# Heavy- and light-chain changes in an antibody Fv against a thioredoxin domain-containing protein

The target is a thioredoxin domain-containing protein from Dictyosteliales, possibly one domain of it: MGLVKKIIVTSPTEFSSAIKEATSLSKVVFVSFISSLDKATCSLWCRDCQISEPVVNEAVEKSNKDIYLVECQIEREGYKGNPDHPYRTDPNIKLTAIPTLFVWTKEQNRLVEEDCADLEKVNKLIDGAF

The starting antibody Fv, with each chain numbered straight through from its first residue: VH: QVQLQESGPGLVAPSQSLSITCTVSGFSLTSYKVNWVRQPPGKGLEWLGMIKPDGSTNYNSALKSRLSISKDNSKSQVFLKMNSLHTDDTARYYCARGVDNINDYWGQGTTLTVSS VL: DIVLTQSPASLSASVGETVTITCRASGNNYLDLAWYQQKQGKSPQLLVYSADILADGVPSRFSGSGSGTQYSLKINSLQPEDFGSYYCQHELSSPQTFGGGTKLEIK

The two are predicted to dock like this:
């Protein structure tokens, strides 16, 4: 109940192994794309991610479901303004913005940007995955 | 090559409605946002709203009661509709491609004049 | 909503001079600031994004800087083609806001 396992991915090259690990542990796996921590400010470099992070954390922690989460942290350099970023070009991800939250293998039904800051939408995504 | 081109009526009477079409090429509307921005003569830029790849929209709060943005992904077209026009709505209207809320490619713009 | 205040509203400079245009945000902008150039009668063009990253094809005489609430666009060795208006923009998903603009006239 609540967050059972979080796998942190800090590079796109780690994504495939992280998703394989998570799917070996659960039929239902959530995938999150958020900005990394900016060392200078000690805050996520993406403001939309700063707004959504506490909402997603609350939803995951308070869920009556067993949550397995792959959290992909994205460095600002190489991502911002780059349409060729690996997460944007990967046909199974096709990232358009951050934050983004979806159920692995159900990626068309996703929450993007301000939707990730809407607790009711996040709860509905979680509940709908089971 | 990425291109955006606006087309609209040019001249419209007050209280009427505006419909402007942004035709895009060189990218998919399922992968990129499109922003609408206007510029009254001799003045600065004003963001009107955007449409996201999934079809959801955000609007300038001061204008949202009069605005509607939609798209047809298969025709590569984005539509701006604005109701209850005032002479203050006279401006050049642009569409622009959005990547992370950065407008990296702009159309040439189309001028709307609201006059009797 | 973040309000962007540009200064100066206009300035004149000679070819070869260095000019600096500023953009102040009403709250911490977290480097989410873009700069656009608009030449007379043309559409805006992206110059800088993420506060200090030059867009493709932008001459290296342009540079952006800043953090927190204070941001600047610097043009070294001003050229005649740099005449026009400059706008800063907050890179938030809603609302996008633009500064009031700075008109740069070549003396």
């Amino acid at each position: 109940m609540g967050l059972v396992k979080k796998i942190i991915v800090t590079s796109p090259t780690e994504f495939s192994s992280a998703i394989k690990e998570a799917t070996s542990l659960s039929k239902v796996v959530f995938v999150s794309f958020i900005s990394s921590l900016d060392k200078a400010t000690c805050s996520l470099w993406c403001r939309d991610c700063q707004i959504s992070e506490p909402v997603v954390n609350e939803a995951v922690e308070k869920s009556n479901k067993d949550i397995y989460l792959v959290e992909c942290q994205i460095e600002r350099e190489g991502y911002k303004g780059n349409p060729d970023h690996p997460y944007r070009t990967d046909p199974n991800i096709k990232l358009t913005a951050i934050p983004t939250l979806f159920v692995w293998t159900k990626e068309q039904n996703r929450l993007v940007e301000e939707d990730c800051a809407d607790l009711e939408k996040v709860n509905k995504l979680i509940d709908g995955a089971f | 090559q990425v291109q955006l081109q606006e087309s609209g009526p040019g001249l419209v009477a007050p209280s009427q409605s505006l419909s402007i079409t942004c035709t895009v090429s060189g990218f998919s509307l399922t992968s990129y946002k499109v922003n609408w921005v206007r510029q009254p003569p001799g003045k600065g830029l004003e963001w009107l709203g955007m449409i996201k790849p999934d079809g959801s929209t955000n609007y300038n709060s001061a204008l949202k009661s009069r605005l509607s943005i939609s798209k047809d992904n298969s025709k590569s077209q984005v539509f701006l509709k604005m109701n209850s026009l005032h002479t203050d709505d006279t401006a050049r209207y642009y569409c622009a491609r959005g990547v992370d809320n950065i407008n990296d490619y702009w159309g040439q713009g189309t001028t709307l004049t609201v006059s009797s | 909503d973040i309000v962007l205040t540009q200064s100066p509203a206009s300035l004149s400079a000679s070819v070869g001079e260095t000019v600096t245009i500023t953009c102040r945000a009403s709250g911490n902008n977290y480097l989410d600031l873009a700069w656009y150039q608009q030449k007379q009668g043309k559409s805006p063009q992206l110059l800088v994004y993420s506060a200090d990253i030059l867009a493709d094809g932008v001459p290296s005489r342009f540079s952006g800087s800043g953090s927190g609430t204070q941001y600047s666009l610097k043009i070294n060795s001003l050229q005649p083609e740099d005449f026009g208006s400059y706008y800063c923009q907050h890179e938030l998903s809603s609302p996008q806001t633009f500064g009031g603009g700075t008109k740069l006239e070549i003396k």

Every structure and every outcome below is computed, not measured, so all that is said about binding rests on predictions.

## Heavy Y32H

The first mutant replaces the tyrosine at heavy position 32, in CDR-H1, with histidine. It ranks worse than the starting design, which stays the working design. Neither version docks on the target in a way the prediction trusts, so no contact can be compared. Histidine keeps a ring, but a smaller and more polar one, and that may be part of the cost.

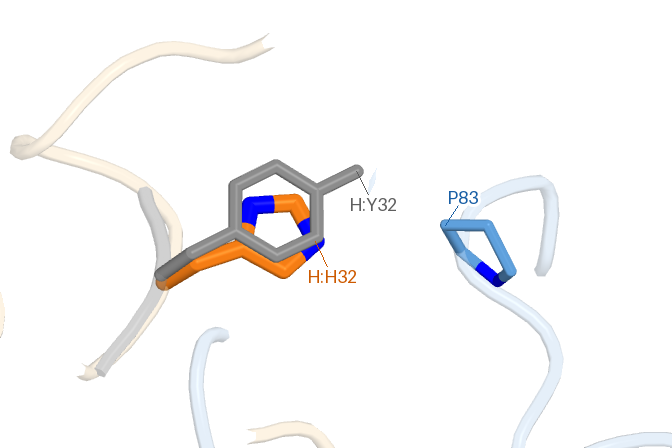
Heavy Y32H near target P83, with the old side chain in gray, the new one in orange and the target's residues in blue. The close-ups each come from a single predicted structure, whose polar contacts are dashed; the text goes by what most predictions agree on, which may be fewer bonds.

## Light S50E

This change puts glutamate in place of serine at light position 50, in CDR-L2. The mutant is a poorer predicted binder, and the working design is unchanged. Again there is no dependable docking before or after. The swap trades a small, neutral, polar side chain for a longer, negatively charged one, but the structures don't show why that hurts.

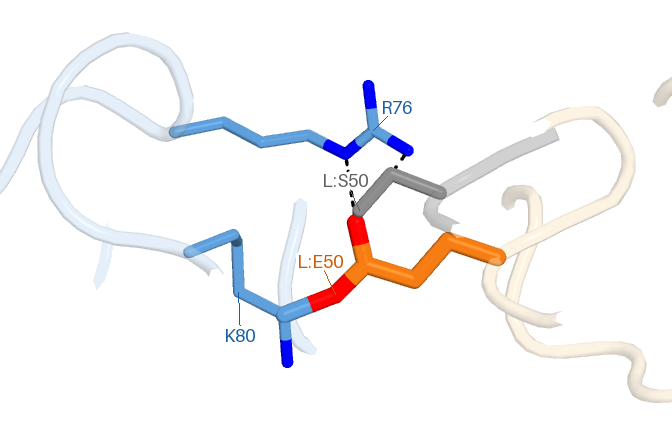
Light S50E, with target residues R76 and K80.

## Heavy D100F

Here the aspartate at heavy position 100, in CDR-H3, becomes phenylalanine. Computed binding goes down, and the change is not kept. With no reliable placement for either version, the reason can only be inferred: the mutant gives up a negative charge for a bulky, greasy ring, and this target carries many lysines and arginines that an acid could pair with.

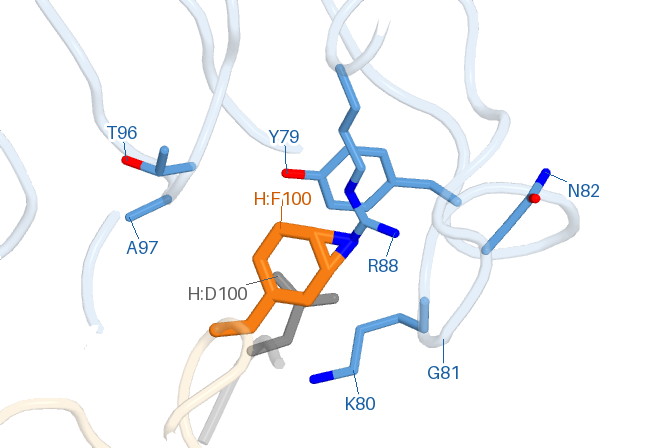
Heavy D100F, with target residues including K80, G81 and R88.

## Heavy S31L

Heavy position 31, in CDR-H1, goes from serine to leucine. The predicted effect is positive, and S31L joins the working design. The starting design gave no trusted contact here. The mutant's L31 lies near the target's loop residues K94 and T96, though the touch is slight. A larger, greasier side chain can bury more surface than serine, which is a plausible source of the gain, but so light a contact explains only part of it.

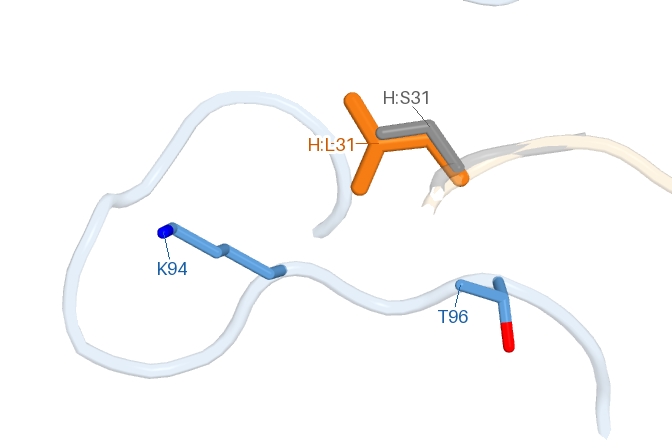
Heavy S31L, with target residues K94 and T96.

## Heavy Y32A

Next to the new leucine, heavy Y32 is cut back to alanine. This mutant ranks worse, so the tyrosine stays. In the working design, Y32 rests against P83, in a loop of the target, and A32 makes no lasting contact at all. Other changes look helpful: heavy N101 hydrogen-bonds to the target's E113, light S93 settles against that same residue, and heavy D54 no longer sits near the like-charged D115. They don't make up the difference. The likely reason is lost size, since alanine is too small to replace the ring against the proline.

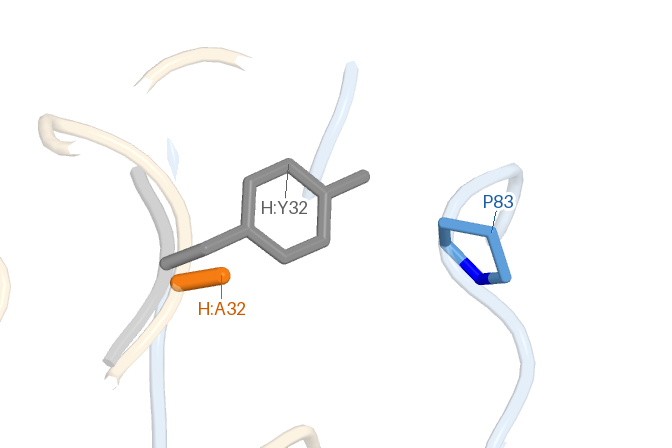
Heavy Y32A, with target residue P83.

## Light D32N

At light position 32, in CDR-L1, aspartate becomes asparagine. Predicted binding is far weaker, and the working design keeps its aspartate. There, D32 forms salt bridges with two basic residues of the target, R76 and K80. The mutant has no docking firm enough to read. Asparagine is almost the same size but carries no charge, so the loss of those salt bridges is the natural suspect.

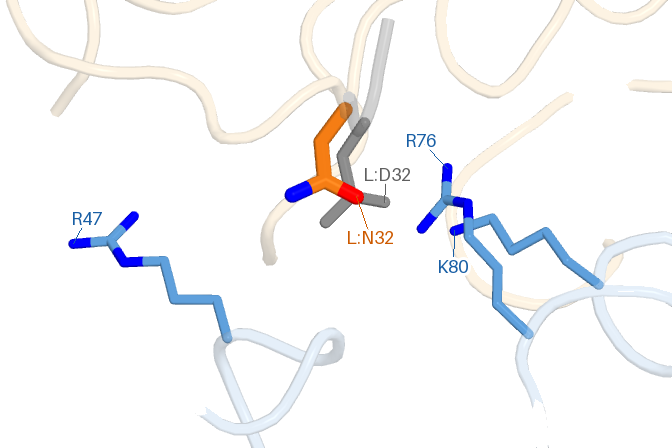
Light D32N, the variant laid onto the earlier design's pose, with target residues R47, R76 and K80.

## Light S50D

Light position 50 is changed again, this time from serine to aspartate. The mutant ranks far worse and is set aside. In the working design, S50 hydrogen-bonds to the target's R76. An acid beside an arginine sounds attractive on paper, yet the prediction finds no trustworthy interface for D50, just as it found none for glutamate in the starting design. Opposite charge alone evidently doesn't secure a good prediction here, and the contacts don't say why.

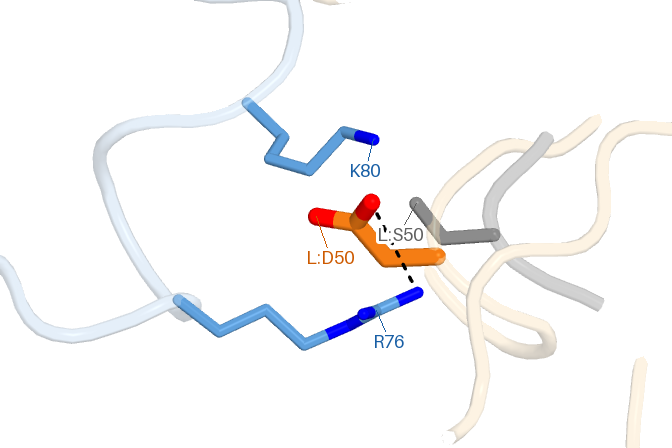
Light S50D, with target residues R76 and K80.

## Light L31V

The leucine at light position 31, in CDR-L1, is shortened to valine. Computed binding drops sharply, and L31 remains. What the working design shows at this position is a hydrogen bond to R76 made by the binder's backbone, not by the leucine side chain. Valine still has a backbone to offer, so this contact doesn't explain the fall, and the mutant's own docking is too uncertain to help.

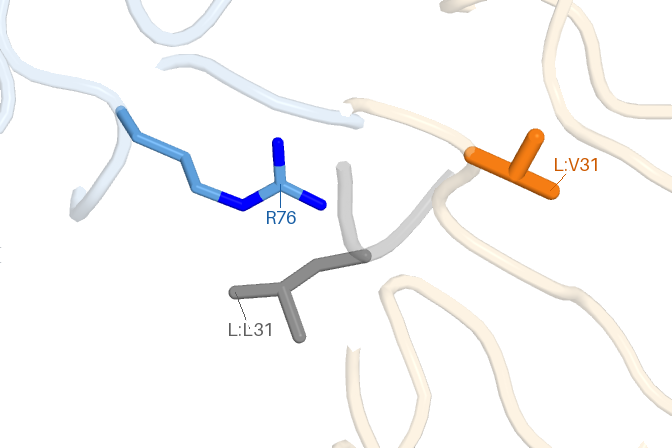
Light L31V, the variant laid onto the earlier design's pose, with target residue R76.

## Light L31Y

The same light-chain leucine is now exchanged for tyrosine, a larger aromatic residue. The predicted effect is strongly negative, and the working design is left as it was. Here too the known contact is the backbone hydrogen bond to R76, and here too the mutant settles into no dependable interface. Both a smaller and a larger side chain do badly at this position, so it appears sensitive to side-chain shape, for reasons the contacts leave open.

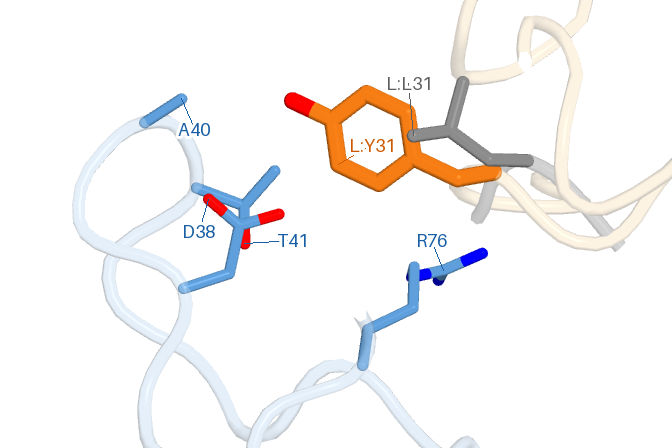
Light L31Y, with target residues D38, A40, T41 and R76.

## Heavy L31I

Back in CDR-H1, the heavy-chain leucine gained earlier is swapped for isoleucine. This is a much poorer predicted binder, and leucine is retained. L31 only grazes K94 and T96 in the working design, while the mutant has no placement the prediction stands behind. The two side chains are equally greasy and differ only in where they branch. Greasiness alone therefore can't account for the leucine's advantage, and so faint a contact doesn't explain so large a fall.

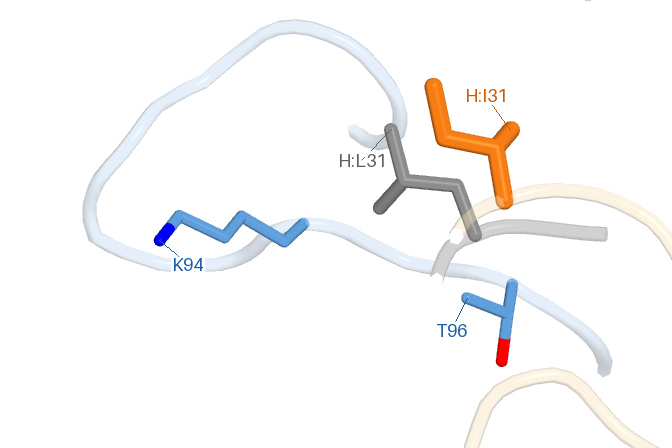
Heavy L31I, with target residues K94 and T96.

## Heavy I102F

In CDR-H3, the isoleucine at heavy position 102 becomes phenylalanine. The mutant ranks far worse, and I102 stays. In the working design this isoleucine nestles against the target's K80. With phenylalanine, confidence in the whole interface is lost. One possible reason is bulk: the ring is larger than the side chain it replaces and may not fit in the same space.

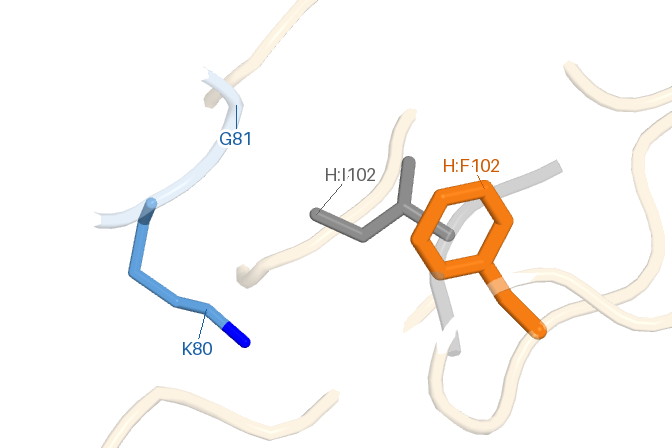
Heavy I102F, with target residues K80 and G81.

## Heavy P53D

The change here is from proline to aspartate at heavy position 53, in CDR-H2. Predicted binding is weaker, and the proline is kept. This result is harder to read, because the mutant looks richer in contacts. P53 lies against the target's T96, while D53 keeps that touch and adds a hydrogen bond to the same threonine. Elsewhere, heavy N101 gains a hydrogen bond to E113, and the backbone of light N28 gains one to R47. The contacts don't account for the poorer ranking, a reminder that more listed interactions don't guarantee a better prediction.

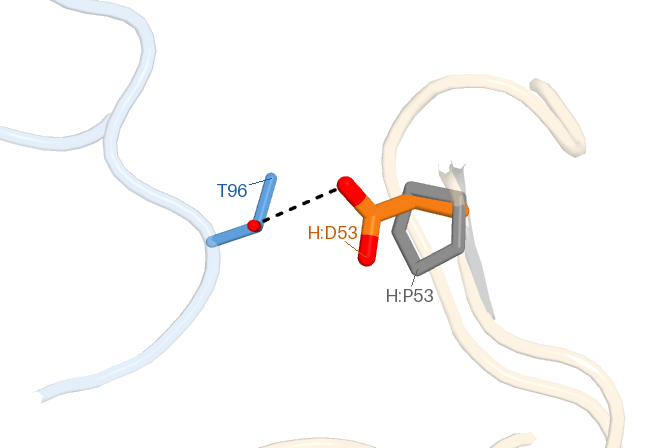
Heavy P53D, with target residue T96.

## Heavy S56K

Also in CDR-H2, the serine at heavy position 56 becomes lysine. Computed binding goes up, and S56K is carried forward alongside S31L. The serine had no lasting contact with the target. The lysine forms a salt bridge with D115, in a target helix, at some price: it also sits near the like-charged K121, and heavy N58 loses its hydrogen bond to E114. The simplest reading is that the new pairing of opposite charges outweighs both costs.

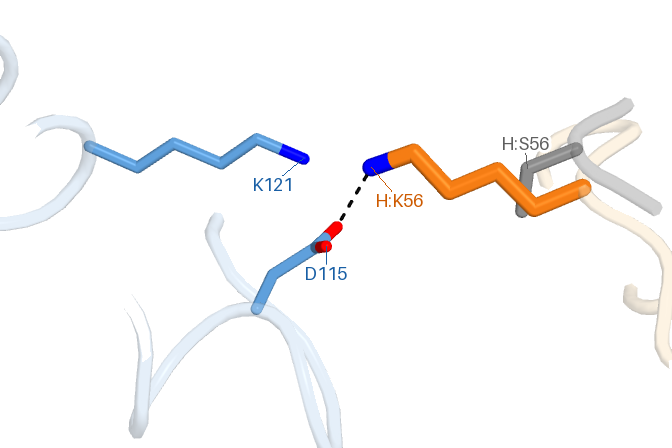
Heavy S56K, with target residues D115 and K121.

## Heavy D100T

Heavy position 100 is revisited, with threonine replacing aspartate. The mutant is a far poorer predicted binder, and the working design keeps D100. That aspartate does several jobs at once: it forms a salt bridge with R88, its side chain hydrogen-bonds to the backbone of G81, and it lies against K80. The mutant yields no interface worth trusting. Threonine can still hydrogen-bond but has no charge, so the missing salt bridge is a likely cause. Phenylalanine, also uncharged, ranked worse here too.

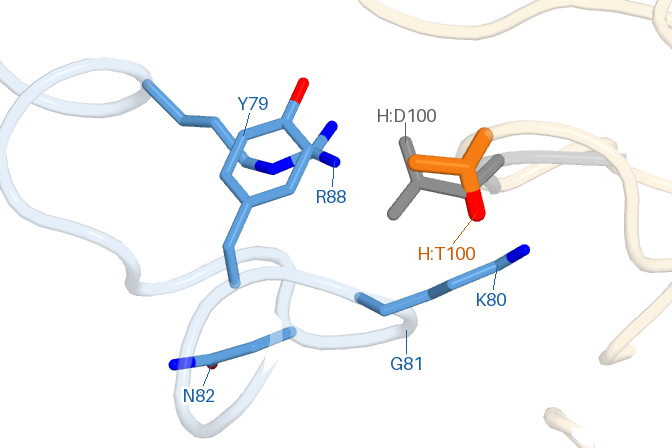
Heavy D100T, with target residues including K80, G81 and R88.

## Heavy Y32F

Heavy position 32 is changed once more, from tyrosine to phenylalanine. The mutant ranks better and becomes the working design. The contact listed is the same before and after: an aromatic ring against P83. Only the hydroxyl group is gone, which suggests that a plain, greasy ring suits the proline at least as well. That fits the poorer results for alanine, which has no ring, and for histidine, whose ring is more polar.

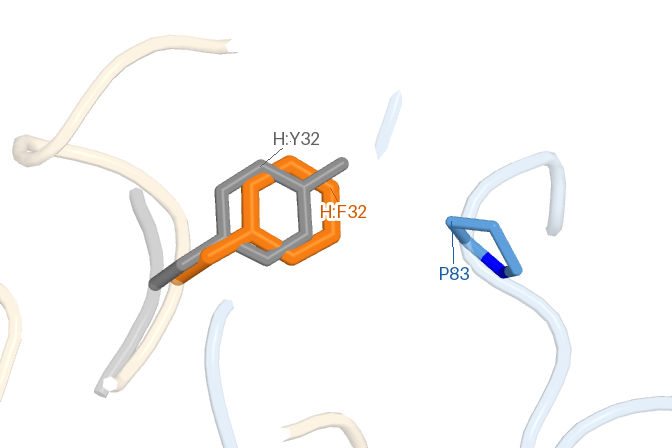
Heavy Y32F, with target residue P83.

## The final design

The best design overall carries three heavy-chain changes, S31L, Y32F and S56K, and is predicted to bind far better than the starting design. Its sequence: VH: QVQLQESGPGLVAPSQSLSITCTVSGFSLTLFKVNWVRQPPGKGLEWLGMIKPDGKTNYNSALKSRLSISKDNSKSQVFLKMNSLHTDDTARYYCARGVDNINDYWGQGTTLTVSS VL: DIVLTQSPASLSASVGETVTITCRASGNNYLDLAWYQQKQGKSPQLLVYSADILADGVPSRFSGSGSGTQYSLKINSLQPEDFGSYYCQHELSSPQTFGGGTKLEIK

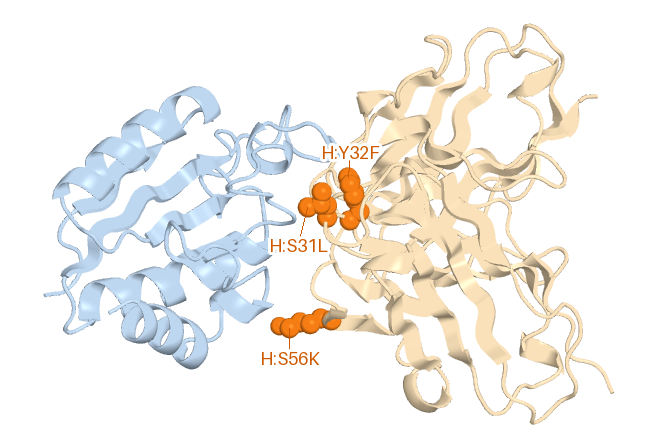
The whole final complex, with the target in pale blue, the binder in pale orange and the side chains that differ from the start as orange spheres.

## What this target wants from a binder

The predictions favor a binder that matches charge with charge across two kinds of patch. On the acidic patch, E113 to D115, the heavy chain brings lysines: K33 pairs with E113, K52 with E113 and E114, and K56 with D115. Only K56 was tested by a change, and it helped despite its closeness to K121.

The basic residues call for acids in particular places. Heavy D100 serves R88, G81 and K80, and both uncharged replacements tried there rank worse. Light D32 serves R76 and K80, and removing its charge is predicted to be very costly. Light E91 also pairs with K80, though it was never varied. An acid is not welcome everywhere, however: at light position 50, serine hydrogen-bonds to R76, and both aspartate and glutamate do worse.

Between the charges, the predictions favor greasy side chains of the right shape. Heavy position 32 wants an aromatic ring against P83, with phenylalanine best of those tried. Heavy position 31 favors leucine, near K94, over serine and isoleucine. Heavy I102, against K80, shouldn't be swapped for phenylalanine, and heavy P53, against T96, is better left as proline than made aspartate. Light L31 tolerates neither valine nor tyrosine, although its known contact runs through the backbone. Heavy V99, against G81, and light Y30 and L92, both against R47, complete the interface but remain untested.

What to avoid, then, is neutralizing heavy D100 or light D32, adding an acid at light position 50 or heavy position 53, and assuming that a similar greasy residue will do as well as the one already there.